Antibody mutations against a bacterial thioesterase

The surface that this antibody Fv covers on its target, a bacterial thioesterase, combines helices, a strand and nearby loops. The heavy chain lies mainly against a patch of leucine, glycine and phenylalanine, while the light chain meets a more polar stretch with both acidic and basic side chains. All structures and binding outcomes here come from computation, and none has been measured.

Target: MSSEDRPYHFHTEVRVRLPETDAMGIVFHGNFFTYLEVGRVDYLRNLGLSEGVRPIKDFENVVAAAHLDFRSPARLDDPLTIDVCVREIGETSFTFGFTIRHKQENRLVATGYTTHVAIDDAFRPTRVPDDFRTVIARFEGWDS

Starting design: VH: QITLKESGPTLVKPTQTLTLTCTVSGFSLSDEQVHWIRQPPGKALEWLGVILLSASKRYNAAFMSRLTITKDNSKNQVVLTMNNMDPVDTATYYCARLIRGSGALDYWGQGTLVTVSS VL: DIQMTQSPSSLSASVGDRVTITCKASQDISYRLAWYQQKPGKAPKLLIYDADTLETGVPDRFSGSGYGTDFTFTISSLQPEDIATYFCQQGTFTGSTFGQGTKLEIK

Residues are numbered sequentially along each chain, not by an antibody convention. Antibody residues are marked heavy or light, and all others belong to the target. Each variant is built from and compared with the reference, meaning the best design so far, which at first is the starting design.

1. Heavy D31→V replaces an aspartate in CDR-H1 that only grazes the target's R138 and F139. Set against the reference, this variant is predicted to be a stronger binder. The valine rests against the ring of F139. A small hydrocarbon side chain probably suits that aromatic surface better than a carboxylate, which is costly to strip of water and forms no salt bridge here despite the nearby arginine. The mutation is carried forward, and this variant becomes the reference.

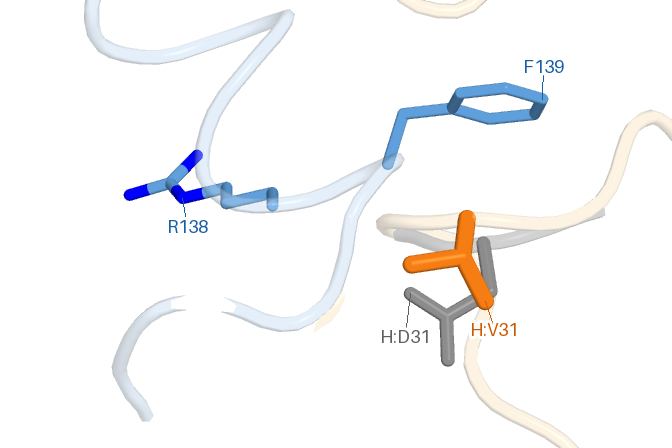
Heavy D31→V beside target R138 and F139, with the old side chain in gray, the new one in orange and target residues in blue. Only one of the repeated predictions is pictured each time, with dashes for its possible hydrogen bonds; some don't hold up in repeat predictions, and the text doesn't count them.

2. Heavy R58→Y changes a CDR-H2 arginine that makes only slight contact with the target's S50. Built from the reference, the variant is by far the weaker binder in the prediction. The tyrosine brushes S50 much as the arginine does, so the contacts do not explain the loss. The reference keeps its arginine.

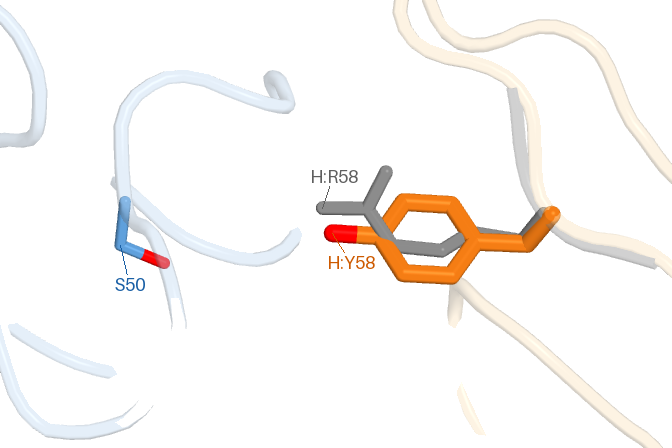
Heavy R58→Y, shown with target S50.

3. Heavy Q33→Y puts an aromatic ring in place of a CDR-H1 glutamine that just reaches the target's N46. Judged against the reference, the variant's predicted hold is far looser. It has no dependable placement on the target, so its new contacts cannot be described. One possibility is that the rigid ring needs more room than the slimmer, flexible glutamine. The mutation is dropped.

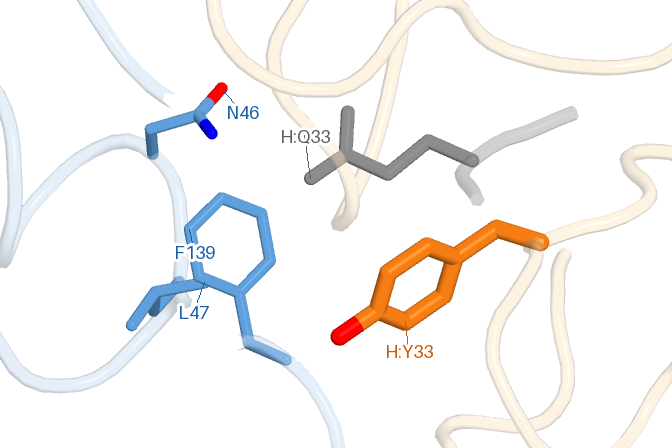
Heavy Q33→Y with target N46, L47 and F139.

4. Light D52→L removes a CDR-L2 aspartate that forms a salt bridge with the target's K103 and a hydrogen bond with Q104. Compared with the reference, this variant is expected to bind much more weakly. Its position on the target is uncertain. Leucine resembles aspartate in shape, but its side chain has neither charge nor hydrogen-bonding atoms, so it probably leaves this polar target loop without a partner. The aspartate stays.

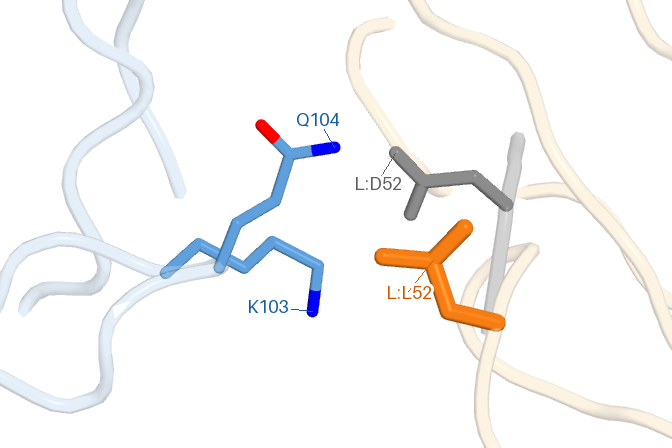
Light D52→L next to target K103 and Q104.

5. Light R32→L replaces a CDR-L1 arginine that hydrogen-bonds to the target's T12 and forms a salt bridge with D42. Of variant and reference, the variant is computed to be much the weaker binder. No reliable bound arrangement emerges. Arginine's long side chain and charged tip link a target strand to a target helix, and the likely trouble is that leucine can supply neither polar interaction. The reference is unchanged.

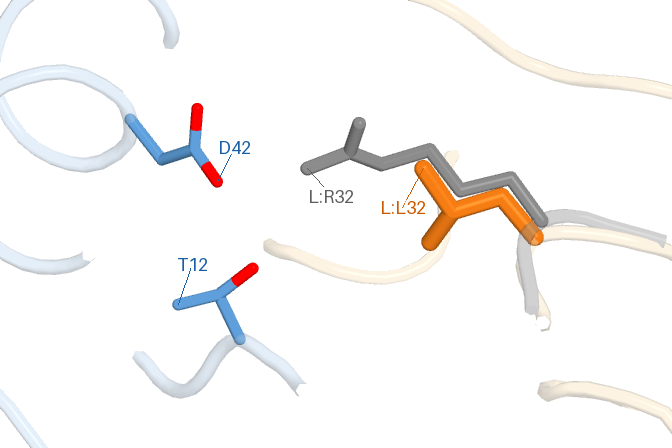
Light R32→L, overlaid on the reference pose, with target T12 and D42.

6. Heavy S54→W enlarges a CDR-H2 serine that nestles against the target's G48 and hydrogen-bonds to the backbone of L47 and G48. Its own backbone also bonds to that of L47. Judged against the reference, the variant's modelled hold is far looser. The prediction does not settle on a trustworthy complex. Where the main chains come this close, there is probably no room for tryptophan, and the serine hydroxyl is lost as well. Serine is retained.

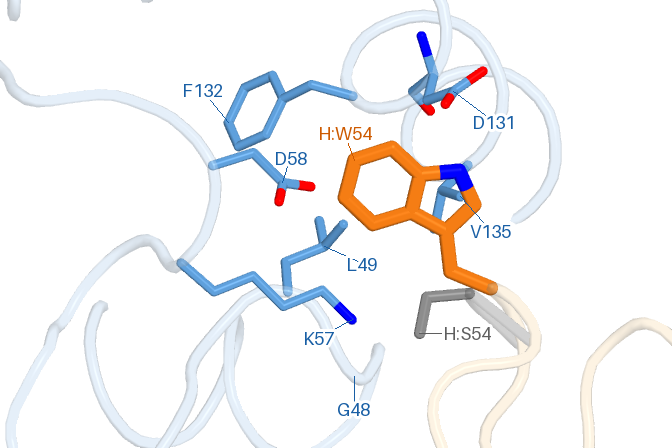
Heavy S54→W among target residues including G48, L49, K57 and V135.

7. Light Y31→D replaces a CDR-L1 tyrosine that lies across the target's T12 and E13, hydrogen-bonding to T12 and to the backbone of E13. Set against the reference, this variant is predicted to be a much weaker binder. The aspartate gains a salt bridge with K103 and still touches E13, but it brings its negative charge close to that glutamate and gives up the tyrosine's hydrogen bonds. Repulsion and the missing ring plausibly outweigh the new ion pair, so a salt bridge has to be judged together with its surroundings. The tyrosine stays.

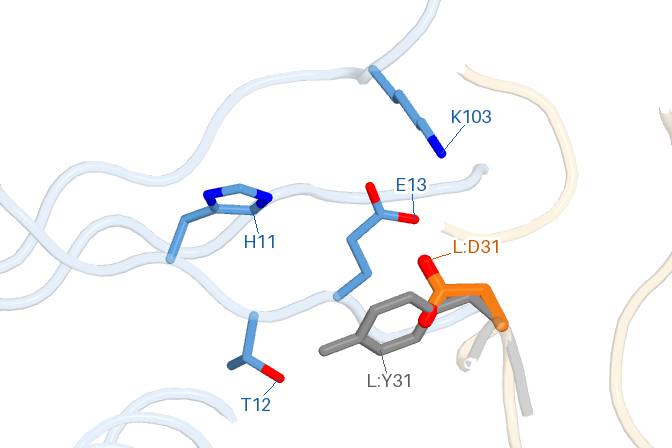
Light Y31→D with target H11, T12, E13 and K103.

8. Heavy Q33→F returns to the glutamine at the fringe of the target's N46, this time with a ring that has no hydroxyl. Built from the reference, the variant is expected to be by far the weaker binder. The phenylalanine presses against N46 and L47, added contact that does not itself account for the loss. Since tyrosine also fares badly, aromatic bulk or the loss of glutamine's amide is a likelier cause than the tyrosine hydroxyl. Glutamine is kept.

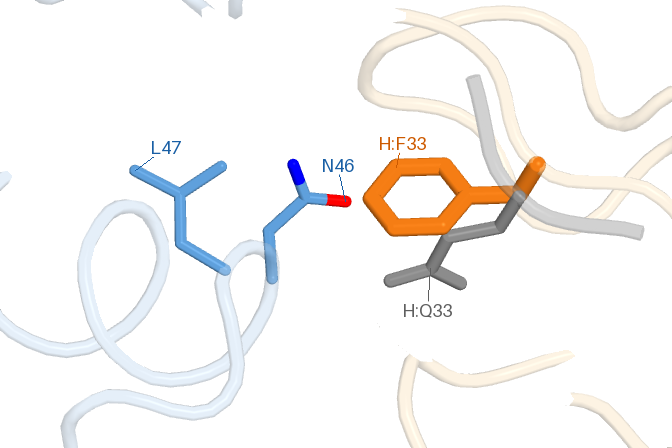
Heavy Q33→F beside target N46 and L47.

9. Heavy L52→D puts a negative charge in place of a CDR-H2 leucine that rests on the target's G48. Judged against the reference, the variant's predicted hold is neither clearly firmer nor looser. The aspartate only skims G48, the antibody shifts on the target, and light D50 loses its hydrogen bond to the target's H11. The shift may let the complex accommodate the charge, although the contacts do not show what offsets these losses. The reference keeps its leucine.

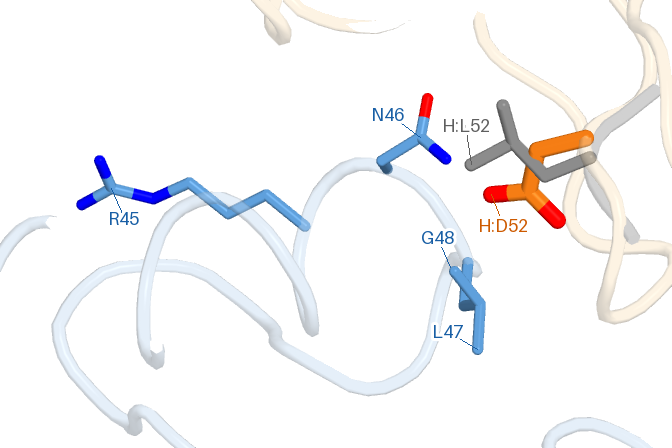
Heavy L52→D with target R45, N46, L47 and G48.

10. Heavy L53→R changes the neighboring CDR-H2 leucine, which sits against the target's L47 and F139. Compared with the reference, this variant is computed to be a far weaker binder. It cannot be placed on the target with confidence. Leucine matches those nonpolar side chains well, whereas arginine would probably force a strongly hydrated charge into a greasy patch. The mutation is not carried forward.

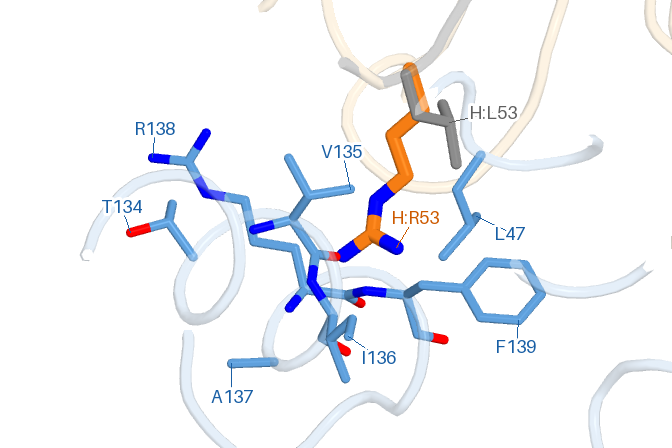
Heavy L53→R, overlaid on the reference pose, with target residues including L47, V135, R138 and F139.

11. Heavy R100→G strips the side chain from a CDR-H3 arginine that hydrogen-bonds to the target's H9 and lies against both H9 and F139. Made from the reference, the variant is predicted to be much the weaker binder. Its bound geometry is unresolved. Glycine cannot replace the arginine's reach or packing, and its extra backbone freedom may also make the loop harder to hold in shape. The arginine remains.

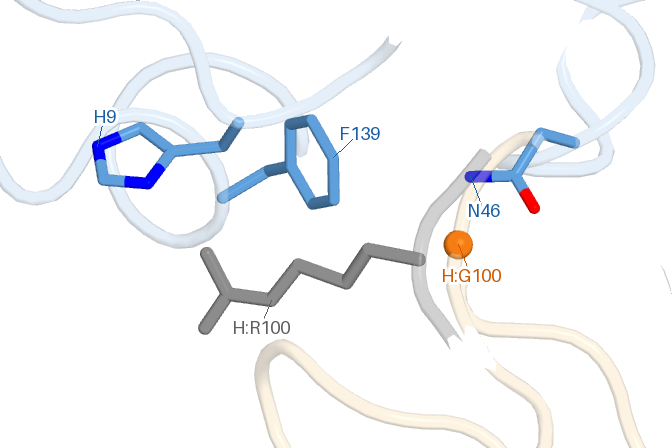
Heavy R100→G, overlaid on the reference pose, with target H9, N46 and F139.

12. Heavy R58→Q exchanges the arginine that brushes the target's S50 for a shorter, neutral, polar residue. Judged against the reference, the variant's modelled hold is firmer. The glutamine makes no persistent contact with the target, but heavy R100 gains a hydrogen bond to the backbone of H9. The benefit may therefore be indirect, perhaps through the way the loops settle. Removing the positive charge cannot be the whole reason, since tyrosine removes it too and fares far worse. This variant becomes the reference, carrying heavy D31→V/R58→Q.

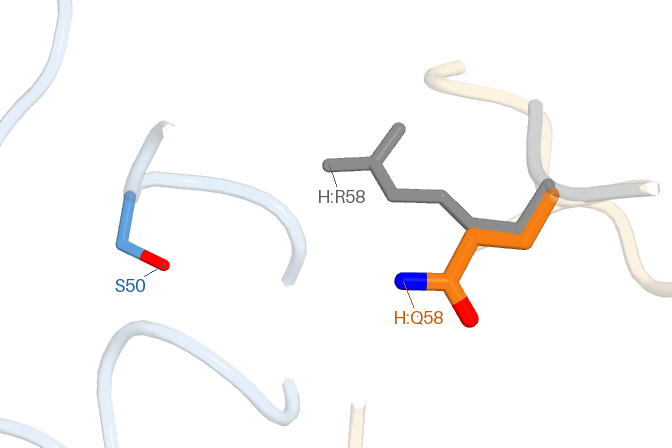
Heavy R58→Q, shown with target S50.

13. Heavy L52→D is now made in the reference that carries heavy Q58, where the leucine still rests on the target's G48. Set against that reference, the variant is expected to be a far weaker binder. This time no credible pose is found. The same mutation is roughly neutral in variant 9, and the two backgrounds differ only at heavy position 58. Perhaps the arginine there helps balance the aspartate's charge, though the contacts do not establish this. Tolerance in one background evidently need not carry over to another, and the leucine stays.

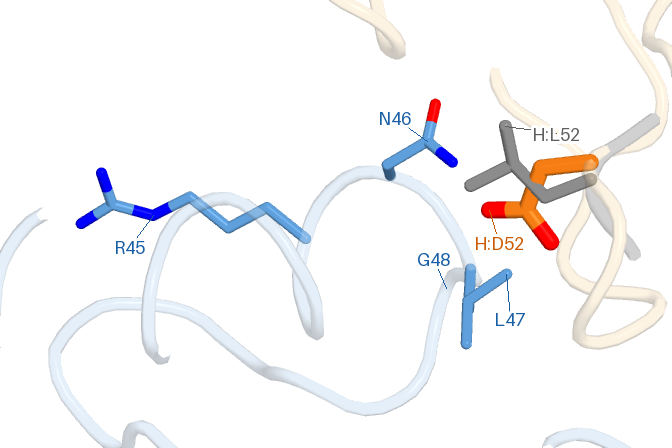
Heavy L52→D, overlaid on the reference pose, with target R45, N46, L47 and G48.

14. Light R32→T puts a short, hydroxyl-bearing side chain in place of the arginine that bonds to the target's T12 and pairs with D42. Built from the reference, the variant is computed to be by far the weaker binder. Its placement is too uncertain to assign contacts. Threonine can form hydrogen bonds, unlike the leucine side chain of variant 5, but it is uncharged and probably too short to span T12 and D42. The reference stands.

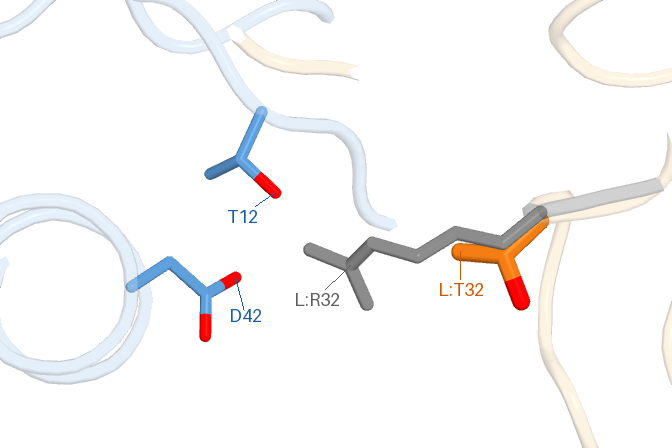
Light R32→T beside target T12 and D42.

15. Light R32→N substitutes a neutral amide for the same arginine, the partner of the target's T12 and D42. Judged against the reference, the variant's predicted hold is far looser. Again there is no well-defined complex to inspect. Leucine, threonine and asparagine differ in shape and polarity yet all lose heavily, which suggests that this position needs positive charge, length or both. The arginine is kept.

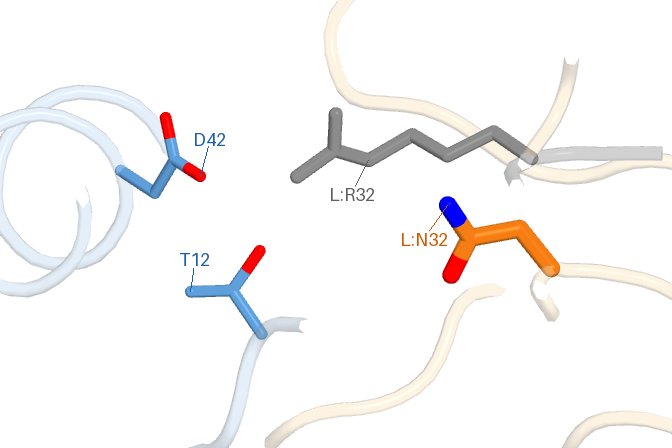
Light R32→N beside target T12 and D42.

The best design overall is variant 12, heavy D31→V/R58→Q, with the light chain unchanged. It is predicted to bind far better than the starting design, and its interface is modelled with confidence.

Final design: VH: QITLKESGPTLVKPTQTLTLTCTVSGFSLSVEQVHWIRQPPGKALEWLGVILLSASKQYNAAFMSRLTITKDNSKNQVVLTMNNMDPVDTATYYCARLIRGSGALDYWGQGTLVTVSS VL: DIQMTQSPSSLSASVGDRVTITCKASQDISYRLAWYQQKPGKAPKLLIYDADTLETGVPDRFSGSGYGTDFTFTISSLQPEDIATYFCQQGTFTGSTFGQGTKLEIK

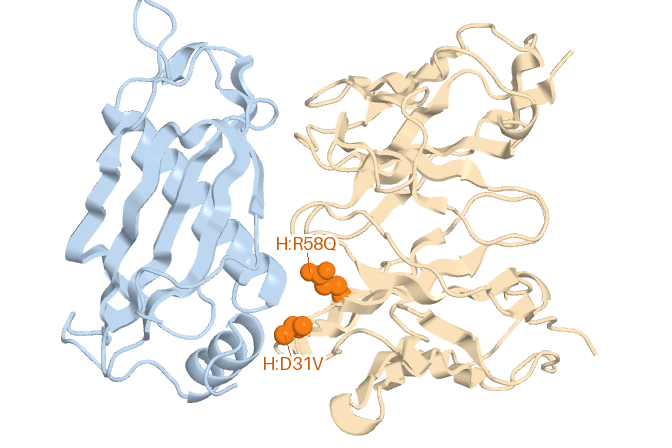
The whole final complex, with the target in pale blue, the antibody in pale orange and the side chains changed by heavy D31→V/R58→Q as orange spheres.

Around the target's L47 and F139, the predictions favor nonpolar cover from heavy V31 and L53, together with the long side chain of heavy R100, which lies on F139 and bonds to H9. Beside G48 they favor a small hydrogen-bonding residue at heavy 54, and leucine is the safer choice at heavy 52. At heavy 33 they prefer glutamine, which hydrogen-bonds to N46 in the final model. Glutamine is also the best of the residues tried at heavy 58, apparently for an indirect reason.

On the polar side, the predictions favor matched charges and hydrogen bonds: light R32 with the target's D42 and T12, light D52 with K103 and Q104, and the ring and hydroxyl of light Y31 over T12 and E13. Light F93 lies against D42, R45 and N46, light Y67 rests on R15, light D50 bonds to H11 and K103, and heavy S56 bonds to G48 and K57, but no variant tests these positions.

The predictions argue against aromatic bulk at heavy 33, 54 or 58, against charge at heavy 53, and against an acid at light 31, close to the target's E13. They also disfavor trading light R32, light D52 or heavy R100 for neutral residues. Charge appears most useful on this target where it has a specific partner within reach and no unfavorable neighbor to offset the gain.